The target is riboflavin synthase from an unclassified Candidatus Omnitrophota bacterium.

Target sequence: MFTGIIKETGLIKSIKKKAGLWQIGVSVNKLFSDIDKGDSVSVNGVCLTAVDKKQNLVFFDVVKTTLETTNLKRLRISSLVNLEPALRAGDKISGHFVLGHVDCELNIKSISNKGEYFSMAAGYDRKFSSYLVDKGSIAIDGISLTIQELRSSFFAVSIIPYTFEHTNLKTKHAGEWVNAEFDYLLKRR

Starting minibinder: MMEEYEKEMDEAGLPEEDKEAIKGVMEKAIKEIEEAGDDNPELQKEFFRSLFDQLLRRLLFYLNN

The predicted pose of the binder on its target:
Amino acid sequence: MFTGIIKETGLIKSIKKKAGLWQIGVSVNKLFSDIDKGDSVSVNGVCLTAVDKKQNLVFFDVVKTTLETTNLKRLRISSLVNLEPALRAGDKISGHFVLGHVDCELNIKSISNKGEYFSMAAGYDRKFSSYLVDKGSIAIDGISLTIQELRSSFFAVSIIPYTFEHTNLKTKHAGEWVNAEFDYLLKRR
Amino acid sequence: MMEEYEKEMDEAGLPEEDKEAIKGVMEKAIKEIEEAGDDNPELQKEFFRSLFDQLLRRLLFYLNN
């Protein structure tokens, strides 16, 4: 499990596509020595297992069902991805509880610079409306964010400059897709 | 440990499905900490207390909204 606090961004350096399975190679710097084979790592909010390490790359297998529900199917060489290692005893829980089980992709409607923060609006299917609460938590590409505005067909999150600059959100534009994991506490109700 | 948390959830008046949601997260966390091999009992106790307090606070926020 994760907190939605991104520890590093990595670049996609390789993609090997097979029927029902992709293997992605991710460039990792600060976290490289901290990630062992068999470890769980959040990649854009998707819980993946590190299956190999070579040089400065960490490799993950991505199964078909994960590709179908996430923006991992949209990755290209040089795509920027958010990385968070799985929680350990003694870690701070600064965000919220994040499983790493992405529920869907959402389309970015807008990203606006408001000076002291960025506002990102995302569209959502109404079938998910019970999983969204004004001022509630959501994980977007693995990033723990707070819903600041909730409407019938979209919501907006506020993103502090530190989070914008230290995640893949700085590379995102309107029309692009982000992974969403709704708060587990809401899904059980 | 889980008996103490169950009592606190009952005292907070949580419905059964909400108690099950918190217990589900706590059980996943316990399993992951055991699998990671982080075997410091005081550190684990502090971590699980902090996790539970956060989950309870957040769930109570959702019940009021």
């Amino acid at each position: 499990m994760f907190t939605g606090i991104i520890k590093e961004t990595g670049l996609i350096k390789s993609i090997k596509k097979k029927a029902g399975l992709w293997q992605i190679g991710v460039s990792v710097n600060k976290l490289f020595s901290d990630i062992d084979k068999g470890d769980s790592v959040s990649v854009n909010g998707v819980c993946l297992t590190a299956v190999d390490k070579k040089q400065n790359l960490v490799f993950f297998d991505v199964v078909k069902t994960t590709l179908e529900t996430t923006n991992l199917k949209r990755l290209r060489i040089s795509s920027l991805v958010n990385l968070e290692p799985a929680l350990r005893a003694g870690d701070k829980i600064s965000g919220h509880f994040v499983l790493g089980h992405v529920d869907c992709e959402l389309n970015i409607k807008s990203i606006s610079n408001k000076g002291e923060y960025f506002s990102m609006a995302a569209g959502y299917d109404r079938k998910f409306s019970s999983y969204l609460v004004d001022k509630g938590s959501i994980a977007i590409d693995g990033i723990s964010l707070t819903i600041q505005e909730l409407r019938s067909s979209f919501f907006a999150v506020s993103i502090i400059p530190y989070t914008f600059e230290h995640t893949n959100l700085k590379t995102k534009h309107a029309g692009e897709w982000v992974n969403a994991e709704f708060d587990y506490l809401l899904k059980r109700r | 440990m889980m008996e103490e948390y169950e009592k606190e959830m009952d005292e907070a008046g949580l419905p059964e499905e909400d108690k099950e949601a918190i217990k589900g997260v706590m059980e996943k966390a316990i399993k992951e900490i055991e699998e990671a091999g982080d075997d410091n009992p005081e550190l684990q106790k502090e971590f699980f207390r902090s996790l539970f307090d956060q989950l309870l606070r957040r769930l109570l926020f959702y019940l009021n909204n």

Nothing here has been measured: the structures and binding outcomes are all computed predictions.

The first mutant changes the binder's glutamine 44 to isoleucine, leucine 51 to isoleucine and phenylalanine 61 to tryptophan. The old residues graze the target's Ala89, rest on its Ile93 and lean on its Lys135, respectively. Swapping these in is predicted to leave binding about equal, so the starting design remains the baseline. Ile51 adds the target's Phe97, but the other two keep the same partners, and the larger ring at 61 finds nothing new.

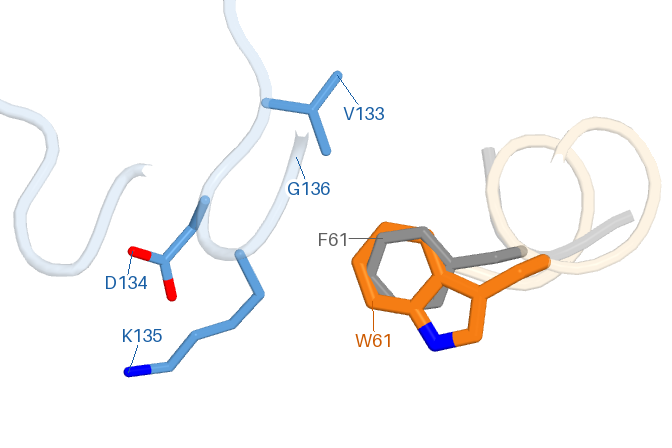
Phenylalanine 61 to tryptophan beside target Val133 to Gly136, with the old side chain gray, the new one orange and the target blue. The close-ups each come from a single predicted structure, whose polar contacts are dashed; the text goes by what most predictions agree on, which may be fewer bonds.

Next is lysine 28 to leucine, where the lysine lies against the target's Leu99. I'd call this a predicted winner, and it becomes the baseline. The leucine only brushes the target's Phe97 and Leu99, so added contact doesn't explain the gain. Taking a charge away from a greasy patch may be what helps.

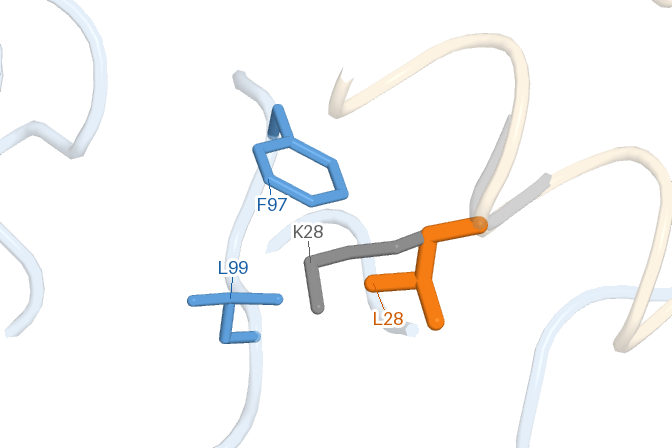
Lysine 28 to leucine near target Phe97 and Leu99.

On the binder's second helix, take valine 25 to isoleucine, alanine 29 to arginine and isoleucine 33 to valine. Val25 touches the target's Phe97 and Tyr184, Ala29 its Met1, and Ile33 its Arg88 and Ala89. The predicted verdict is strongly unfavorable. Ile25 adds the target's Leu185 and Arg29 hydrogen-bonds to the backbone of Leu87 and Arg88, but Val33 loses Arg88. The binder's Phe47, Gln54 and Arg58 also give up contacts, so the bulky arginine may be nudging the third helix out of place.

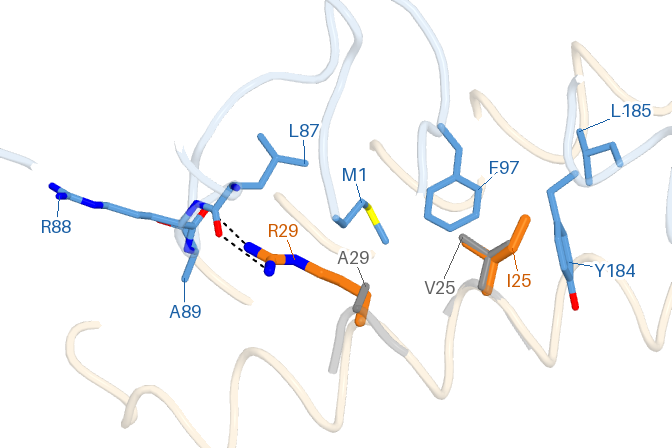
Valine 25 to isoleucine and alanine 29 to arginine, with target Met1, Leu87, Arg88, Phe97 and Leu185.

Another mutant combines alanine 21 to isoleucine, leucine 59 to valine, tyrosine 62 to phenylalanine and leucine 63 to lysine. Ala21 meets the target's Arg188, Leu59 its Leu185, and Leu63 just reaches its Arg189. Tyr62 nestles among the target's Val133, Gly136, Asp183, Leu185 and Leu186, hydrogen-bonding to Asp183 and the Ser137 backbone. These swaps are expected to leave a much weaker binder. Ile21 gains neighbors, and Val59 and Lys63 keep the old ones, but Phe62 has no hydroxyl to make those hydrogen bonds. That is my main suspect.

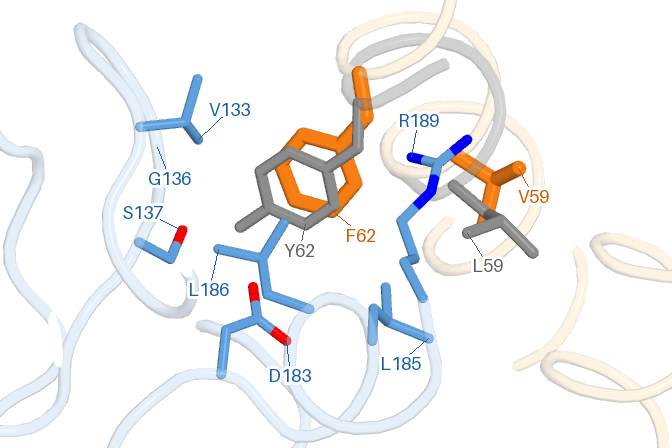
Tyrosine 62 to phenylalanine and leucine 59 to valine, with target Ser137, Asp183, Leu185 and Leu186.

Now consider alanine 29 to leucine, arginine 58 to glutamate and tyrosine 62 to phenylalanine. Ala29 sits by the target's Met1, Tyr62 bridges its Ser137 and Asp183, and Arg58 lies along its His96 and Leu185 while hydrogen-bonding to Ser137. I'd call the set a heavy loser in the prediction. Leu29 finds no new partner, the hydrogen bonds from 62 vanish, and Glu58 puts a negative charge near the target's Asp183, which probably repels it.

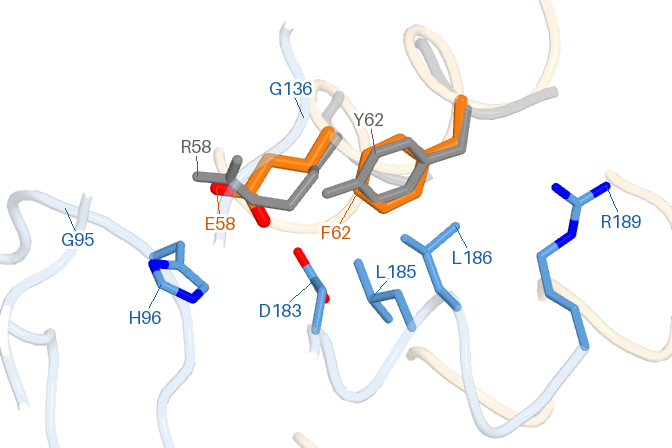
Tyrosine 62 to phenylalanine and arginine 58 to glutamate, near target His96, Asp183 and Leu185.

The next mutations are aspartate 18 to tyrosine, glutamine 54 to lysine and arginine 58 to tyrosine. Asp18 forms a salt bridge with the target's Arg189, Gln54 hydrogen-bonds to the backbone of its Ile93 and Gly95, and Arg58 contacts its His96, Ser137 and Leu185. The computed verdict is very unfavorable. Tyr18 merely rests against Arg189, Lys54 keeps only Ile93, and Tyr58 bonds to the Gly95 backbone while leaving Ser137 and Leu185. The binder's Leu59 also loses Leu185, suggesting a poorer seat for this helix.

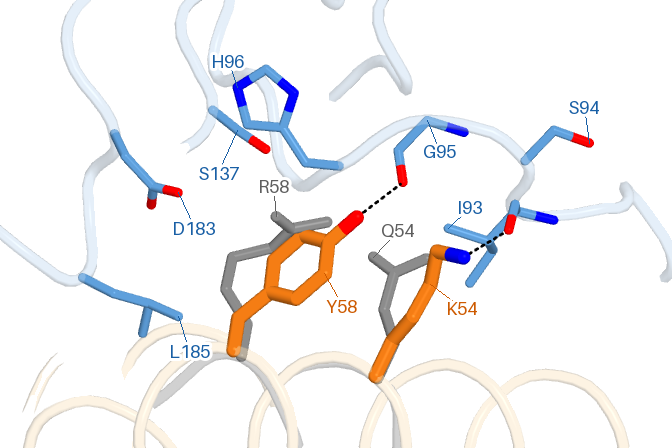
Arginine 58 to tyrosine and glutamine 54 to lysine, beside target Ile93, Gly95, His96 and Ser137.

Phenylalanine 61 to leucine, made alone, replaces the ring that leans on the target's Lys135. Swapping it in leaves a weaker binder, as modelled. Leu61 makes no lasting contact with the target. A broad aromatic face probably covers the lysine's hydrocarbon stem better, which fits tryptophan keeping that contact earlier.

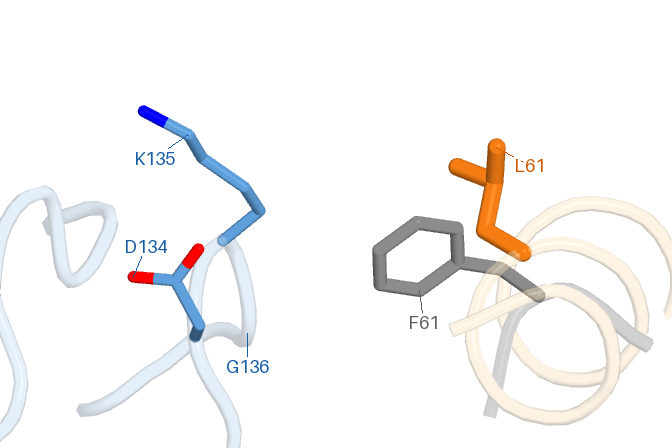
Phenylalanine 61 to leucine beside target Asp134, Lys135 and Gly136.

Then come glycine 24 to glutamate, isoleucine 33 to phenylalanine and leucine 51 to methionine. Gly24 has no regular partner, Ile33 touches the target's Arg88 and Ala89, and Leu51 its Met1 and Ile93. I'd call this a big predicted winner, and all three enter the baseline. Glu24 forms a salt bridge with the target's Arg188 and a hydrogen bond to its Tyr184. Phe33 keeps the same neighbors, while Met51 trades Ile93 for Phe97. The new polar links are an appealing explanation, and replacing glycine should steady the helix, but the credit belongs to the set.

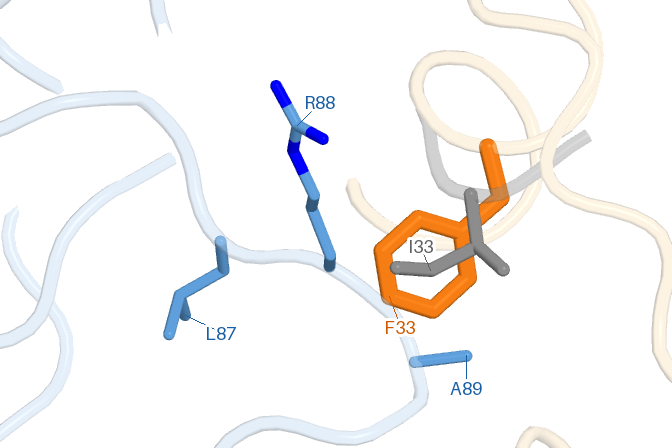
Isoleucine 33 to phenylalanine against target Leu87, Arg88 and Ala89.

The following mutant has valine 25 to isoleucine, arginine 58 to glutamine, leucine 59 to valine and asparagine 65 to glutamine. In this baseline, Val25 touches the target's Met1 and Tyr184, Arg58 its Gly95, His96 and Ser137, and Leu59 its Leu185, while Asn65 skims its Val133. The predicted verdict is favorable, and all four are carried forward. Ile25 extends to the target's Phe97 and Leu185, Gln58 and Val59 rest on Leu185, and Gln65 settles against Val133. Better hydrophobic packing may outweigh the arginine's lost hydrogen bonds. Ile25 and Val59 both appeared in losing mutants, so a group's result can't be pinned on each member.

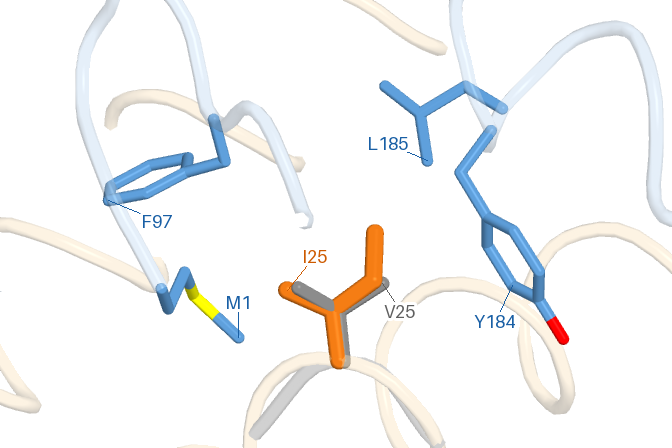
Valine 25 to isoleucine among target Met1, Phe97, Tyr184 and Leu185.

Next up are glutamate 17 to tryptophan, isoleucine 25 to tyrosine, glutamate 32 to phenylalanine and glutamine 44 to phenylalanine. Glu17 lies against the target's Arg189, Ile25 fills the patch around its Phe97, Glu32 hydrogen-bonds to its Met1 backbone, and Gln44 grazes its Ala89. Swapping in these rings is predicted to weaken binding greatly. Tyr25 actually adds the target's Leu99 and a bond to the Phe97 backbone, Trp17 and Phe44 keep their partners, and Phe32 loses the hydrogen bond. That loss or crowding could be responsible, but the contacts don't settle it.

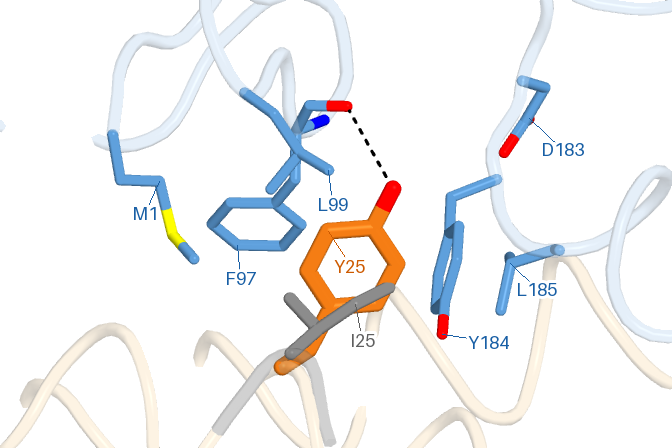
Isoleucine 25 to tyrosine, with target Met1, Phe97, Leu99, Tyr184 and Leu185.

Take aspartate 18 to alanine, glutamate 24 to tyrosine, phenylalanine 33 to methionine and phenylalanine 47 to leucine. Asp18 pairs with the target's Arg189 and Glu24 with its Arg188 and Tyr184. Phe33 covers the target's Arg88 and Ala89, and Phe47 its Leu87, Ala89 and Ile93. I'd call these neutral for predicted binding, and the baseline stands. Both salt bridges go, but Tyr24 lies against Tyr184, Met33 against Leu87 and Arg88, and Leu47 against Leu87 and Ile93. Packing may compensate, so neither bridge looks indispensable.

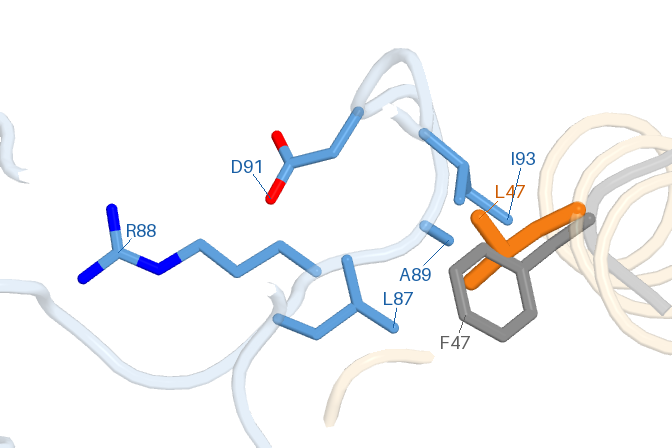
Phenylalanine 47 to leucine near target Leu87, Ala89 and Ile93.

Another combination is phenylalanine 33 to tryptophan, phenylalanine 47 to methionine and tyrosine 62 to phenylalanine. The phenylalanines share the target's loop from Leu87 to Ile93, while the tyrosine bonds to its Ser137 and Asp183. The modelled verdict is strongly unfavorable. Trp33 gains a hydrogen bond to the target's Leu87 backbone and Met47 adds its Arg88. With that loop still well covered, the missing hydroxyl at 62 is the likelier cause.

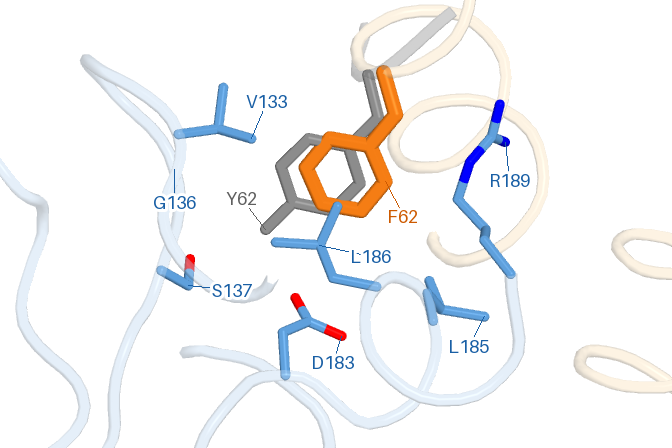
Tyrosine 62 to phenylalanine among target Val133, Ser137, Asp183 and Leu186.

Along the second helix, try glutamate 17 to tyrosine, glutamate 20 to lysine, glutamate 24 to arginine and glutamate 32 to threonine. Glu17 touches the target's Arg189, Glu20 brushes its Arg188, Glu24 bonds to its Arg188 and Tyr184, and Glu32 to its Met1. These swaps leave a far weaker binder in the prediction. None of the replacements holds a contact. Turning an acidic face positive opposite the target's arginines probably causes repulsion, a harsher change than simply removing salt bridges.

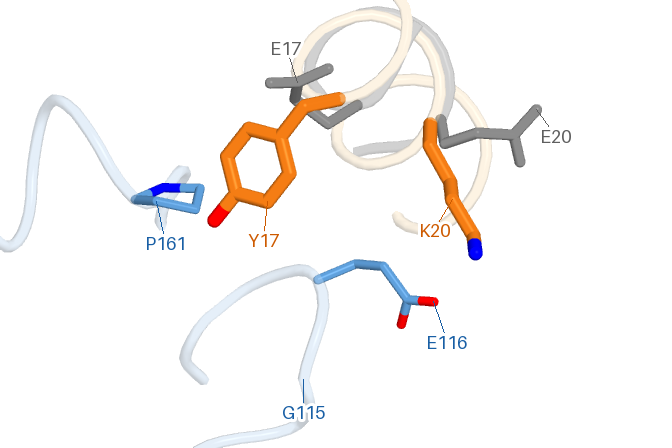
Glutamate 17 to tyrosine and glutamate 20 to lysine, with the old binder laid onto the new pose and target Gly115, Glu116 and Pro161 drawn.

The next mutant carries isoleucine 25 to valine, glutamine 54 to tyrosine, leucine 55 to phenylalanine and tyrosine 62 to phenylalanine. Ile25 and Leu55 both touch the target's Phe97 and Leu185, Gln54 bonds to its Gly95 backbone, and Tyr62 to its Ser137 and Asp183. I'd expect this to be a major loser for binding. Val25 retains only the target's Tyr184, and the hydrogen bonds from 54 and 62 disappear. Tyr54 and Phe55 both touch Phe97, but apparently can't offset those losses.

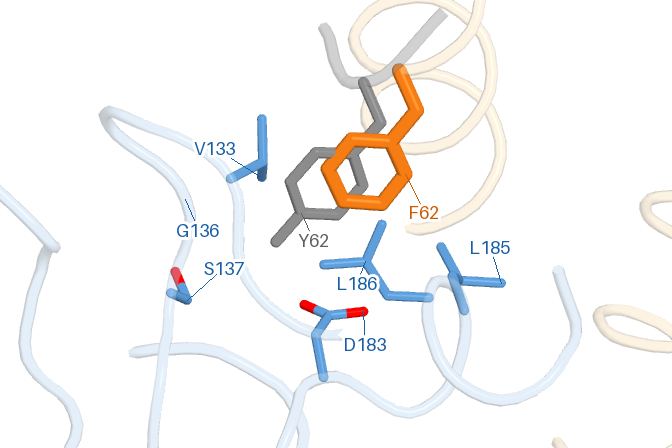
Tyrosine 62 to phenylalanine, with target Gly136, Ser137, Asp183 and Leu185.

Consider isoleucine 22 to leucine, glutamate 24 to serine, valine 59 to leucine and tyrosine 62 to glutamine. Ile22 skims the target's Leu185 and Val59 rests on it, Glu24 holds its Arg188 and Tyr184, and Tyr62 fills the pocket by its Asp183. The predicted verdict is very unfavorable. The leucines change little, and Ser24 keeps the Tyr184 bond without the salt bridge. Gln62 only grazes the target's Leu186 and Arg189, suggesting that polarity alone can't replace the tyrosine.

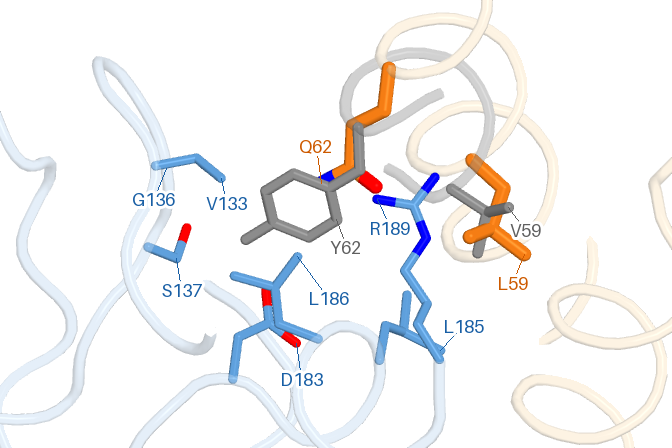
Tyrosine 62 to glutamine and valine 59 to leucine, near target Asp183, Leu185, Leu186 and Arg189.

Now take phenylalanine 33 to methionine, leucine 55 to alanine and tyrosine 62 to phenylalanine. Phe33 covers the target's Arg88 and Ala89, Leu55 spans its Phe97 and Leu185, and Tyr62 links its Ser137 and Asp183. Swapping these in is computed to leave a much weaker binder. Met33 keeps both partners, but Ala55 falls short of Leu185. Phe62 still occupies the pocket without hydrogen-bonding, again hinting that the ring isn't enough.

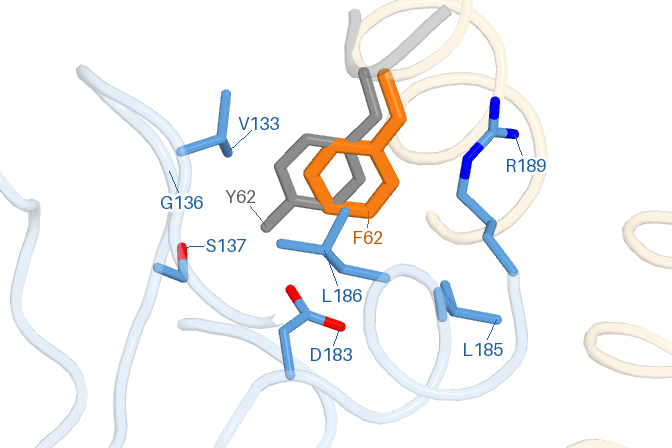
Tyrosine 62 to phenylalanine beside target Val133, Asp183, Leu185, Leu186 and Arg189.

Tyrosine 62 to alanine, by itself, changes the residue that sits between the target's Val133 and Leu185 and bonds to its Ser137 and Asp183. I'd call it a severe loser for predicted binding. Ala62 retains just a glancing contact with the target's Leu186. This loss belongs to position 62 alone, and likely reflects both an emptied pocket and missing hydrogen bonds.

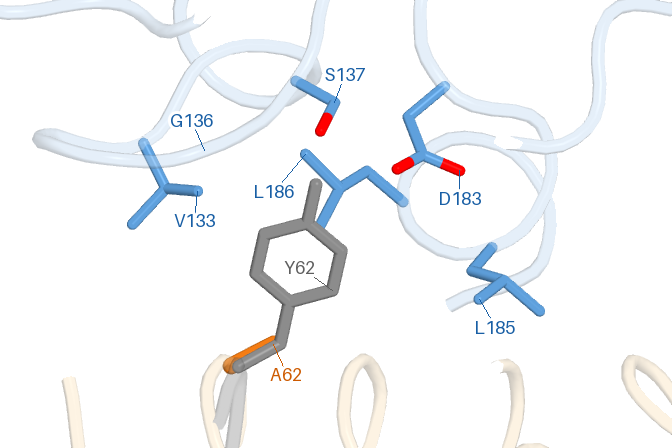
Tyrosine 62 to alanine, with target Val133, Ser137, Asp183 and Leu186.

Leucine 43 to phenylalanine alters a residue resting on the target's Ala89 and Gly90. The predicted verdict is neutral, and the baseline keeps leucine. The ring touches the same residues, which probably offer too little surface to reward extra bulk.

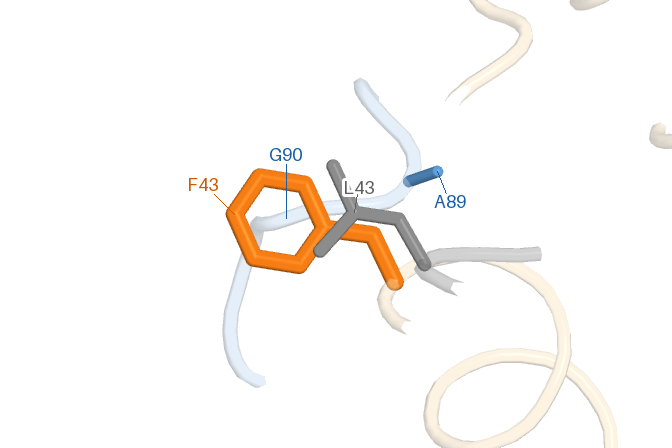
Leucine 43 to phenylalanine against target Ala89 and Gly90.

The best design overall carries Glu24, Ile25, Leu28, Phe33, Met51, Gln58, Val59 and Gln65. It is predicted to bind far better than the start, with a confidently modelled interface.

Final sequence: MMEEYEKEMDEAGLPEEDKEAIKEIMELAIKEFEEAGDDNPELQKEFFRSMFDQLLRQVLFYLNQ

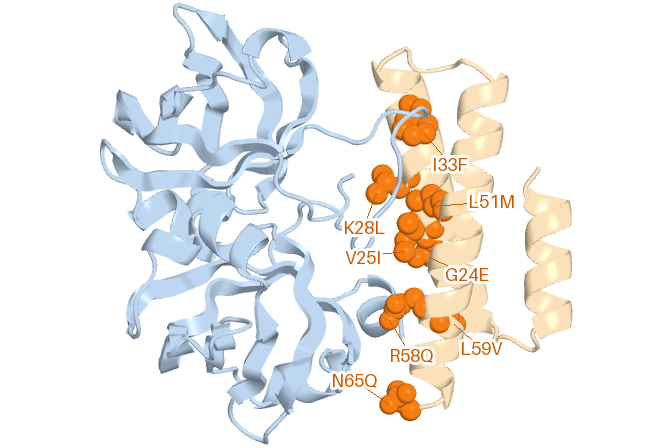
The final complex, with the target pale blue, the binder pale orange and side chains that differ from the start as orange spheres.

Above all, the predictions favor tyrosine at binder position 62, with its ring against the target's Val133, Leu185 and Leu186 and hydrogen bonds to Ser137 and Asp183. Every mutant replacing it fares far worse, although only alanine is tested alone. Next door, position 61 prefers an aromatic ring over the target's Lys135.

They also favor hydrophobic side chains at binder positions 25, 28, 51, 55 and 59, across the target's Met1, Phe97, Tyr184 and Leu185, with alanine kept at 29. Binder positions 33, 43 and 47 cover the target's loop around Ala89 and accept some variation among sizeable nonpolar residues.

Around the edge, the best design keeps Glu32 and Gln54 for hydrogen bonds to the target's backbone, a neutral Gln58 against its Leu185, and acidic residues facing its Arg188 and Arg189, though those salt bridges seem replaceable. The predictions argue against positive charge opposite those arginines, negative charge near the target's Asp183, and piling on aromatic rings at the expense of existing hydrogen bonds.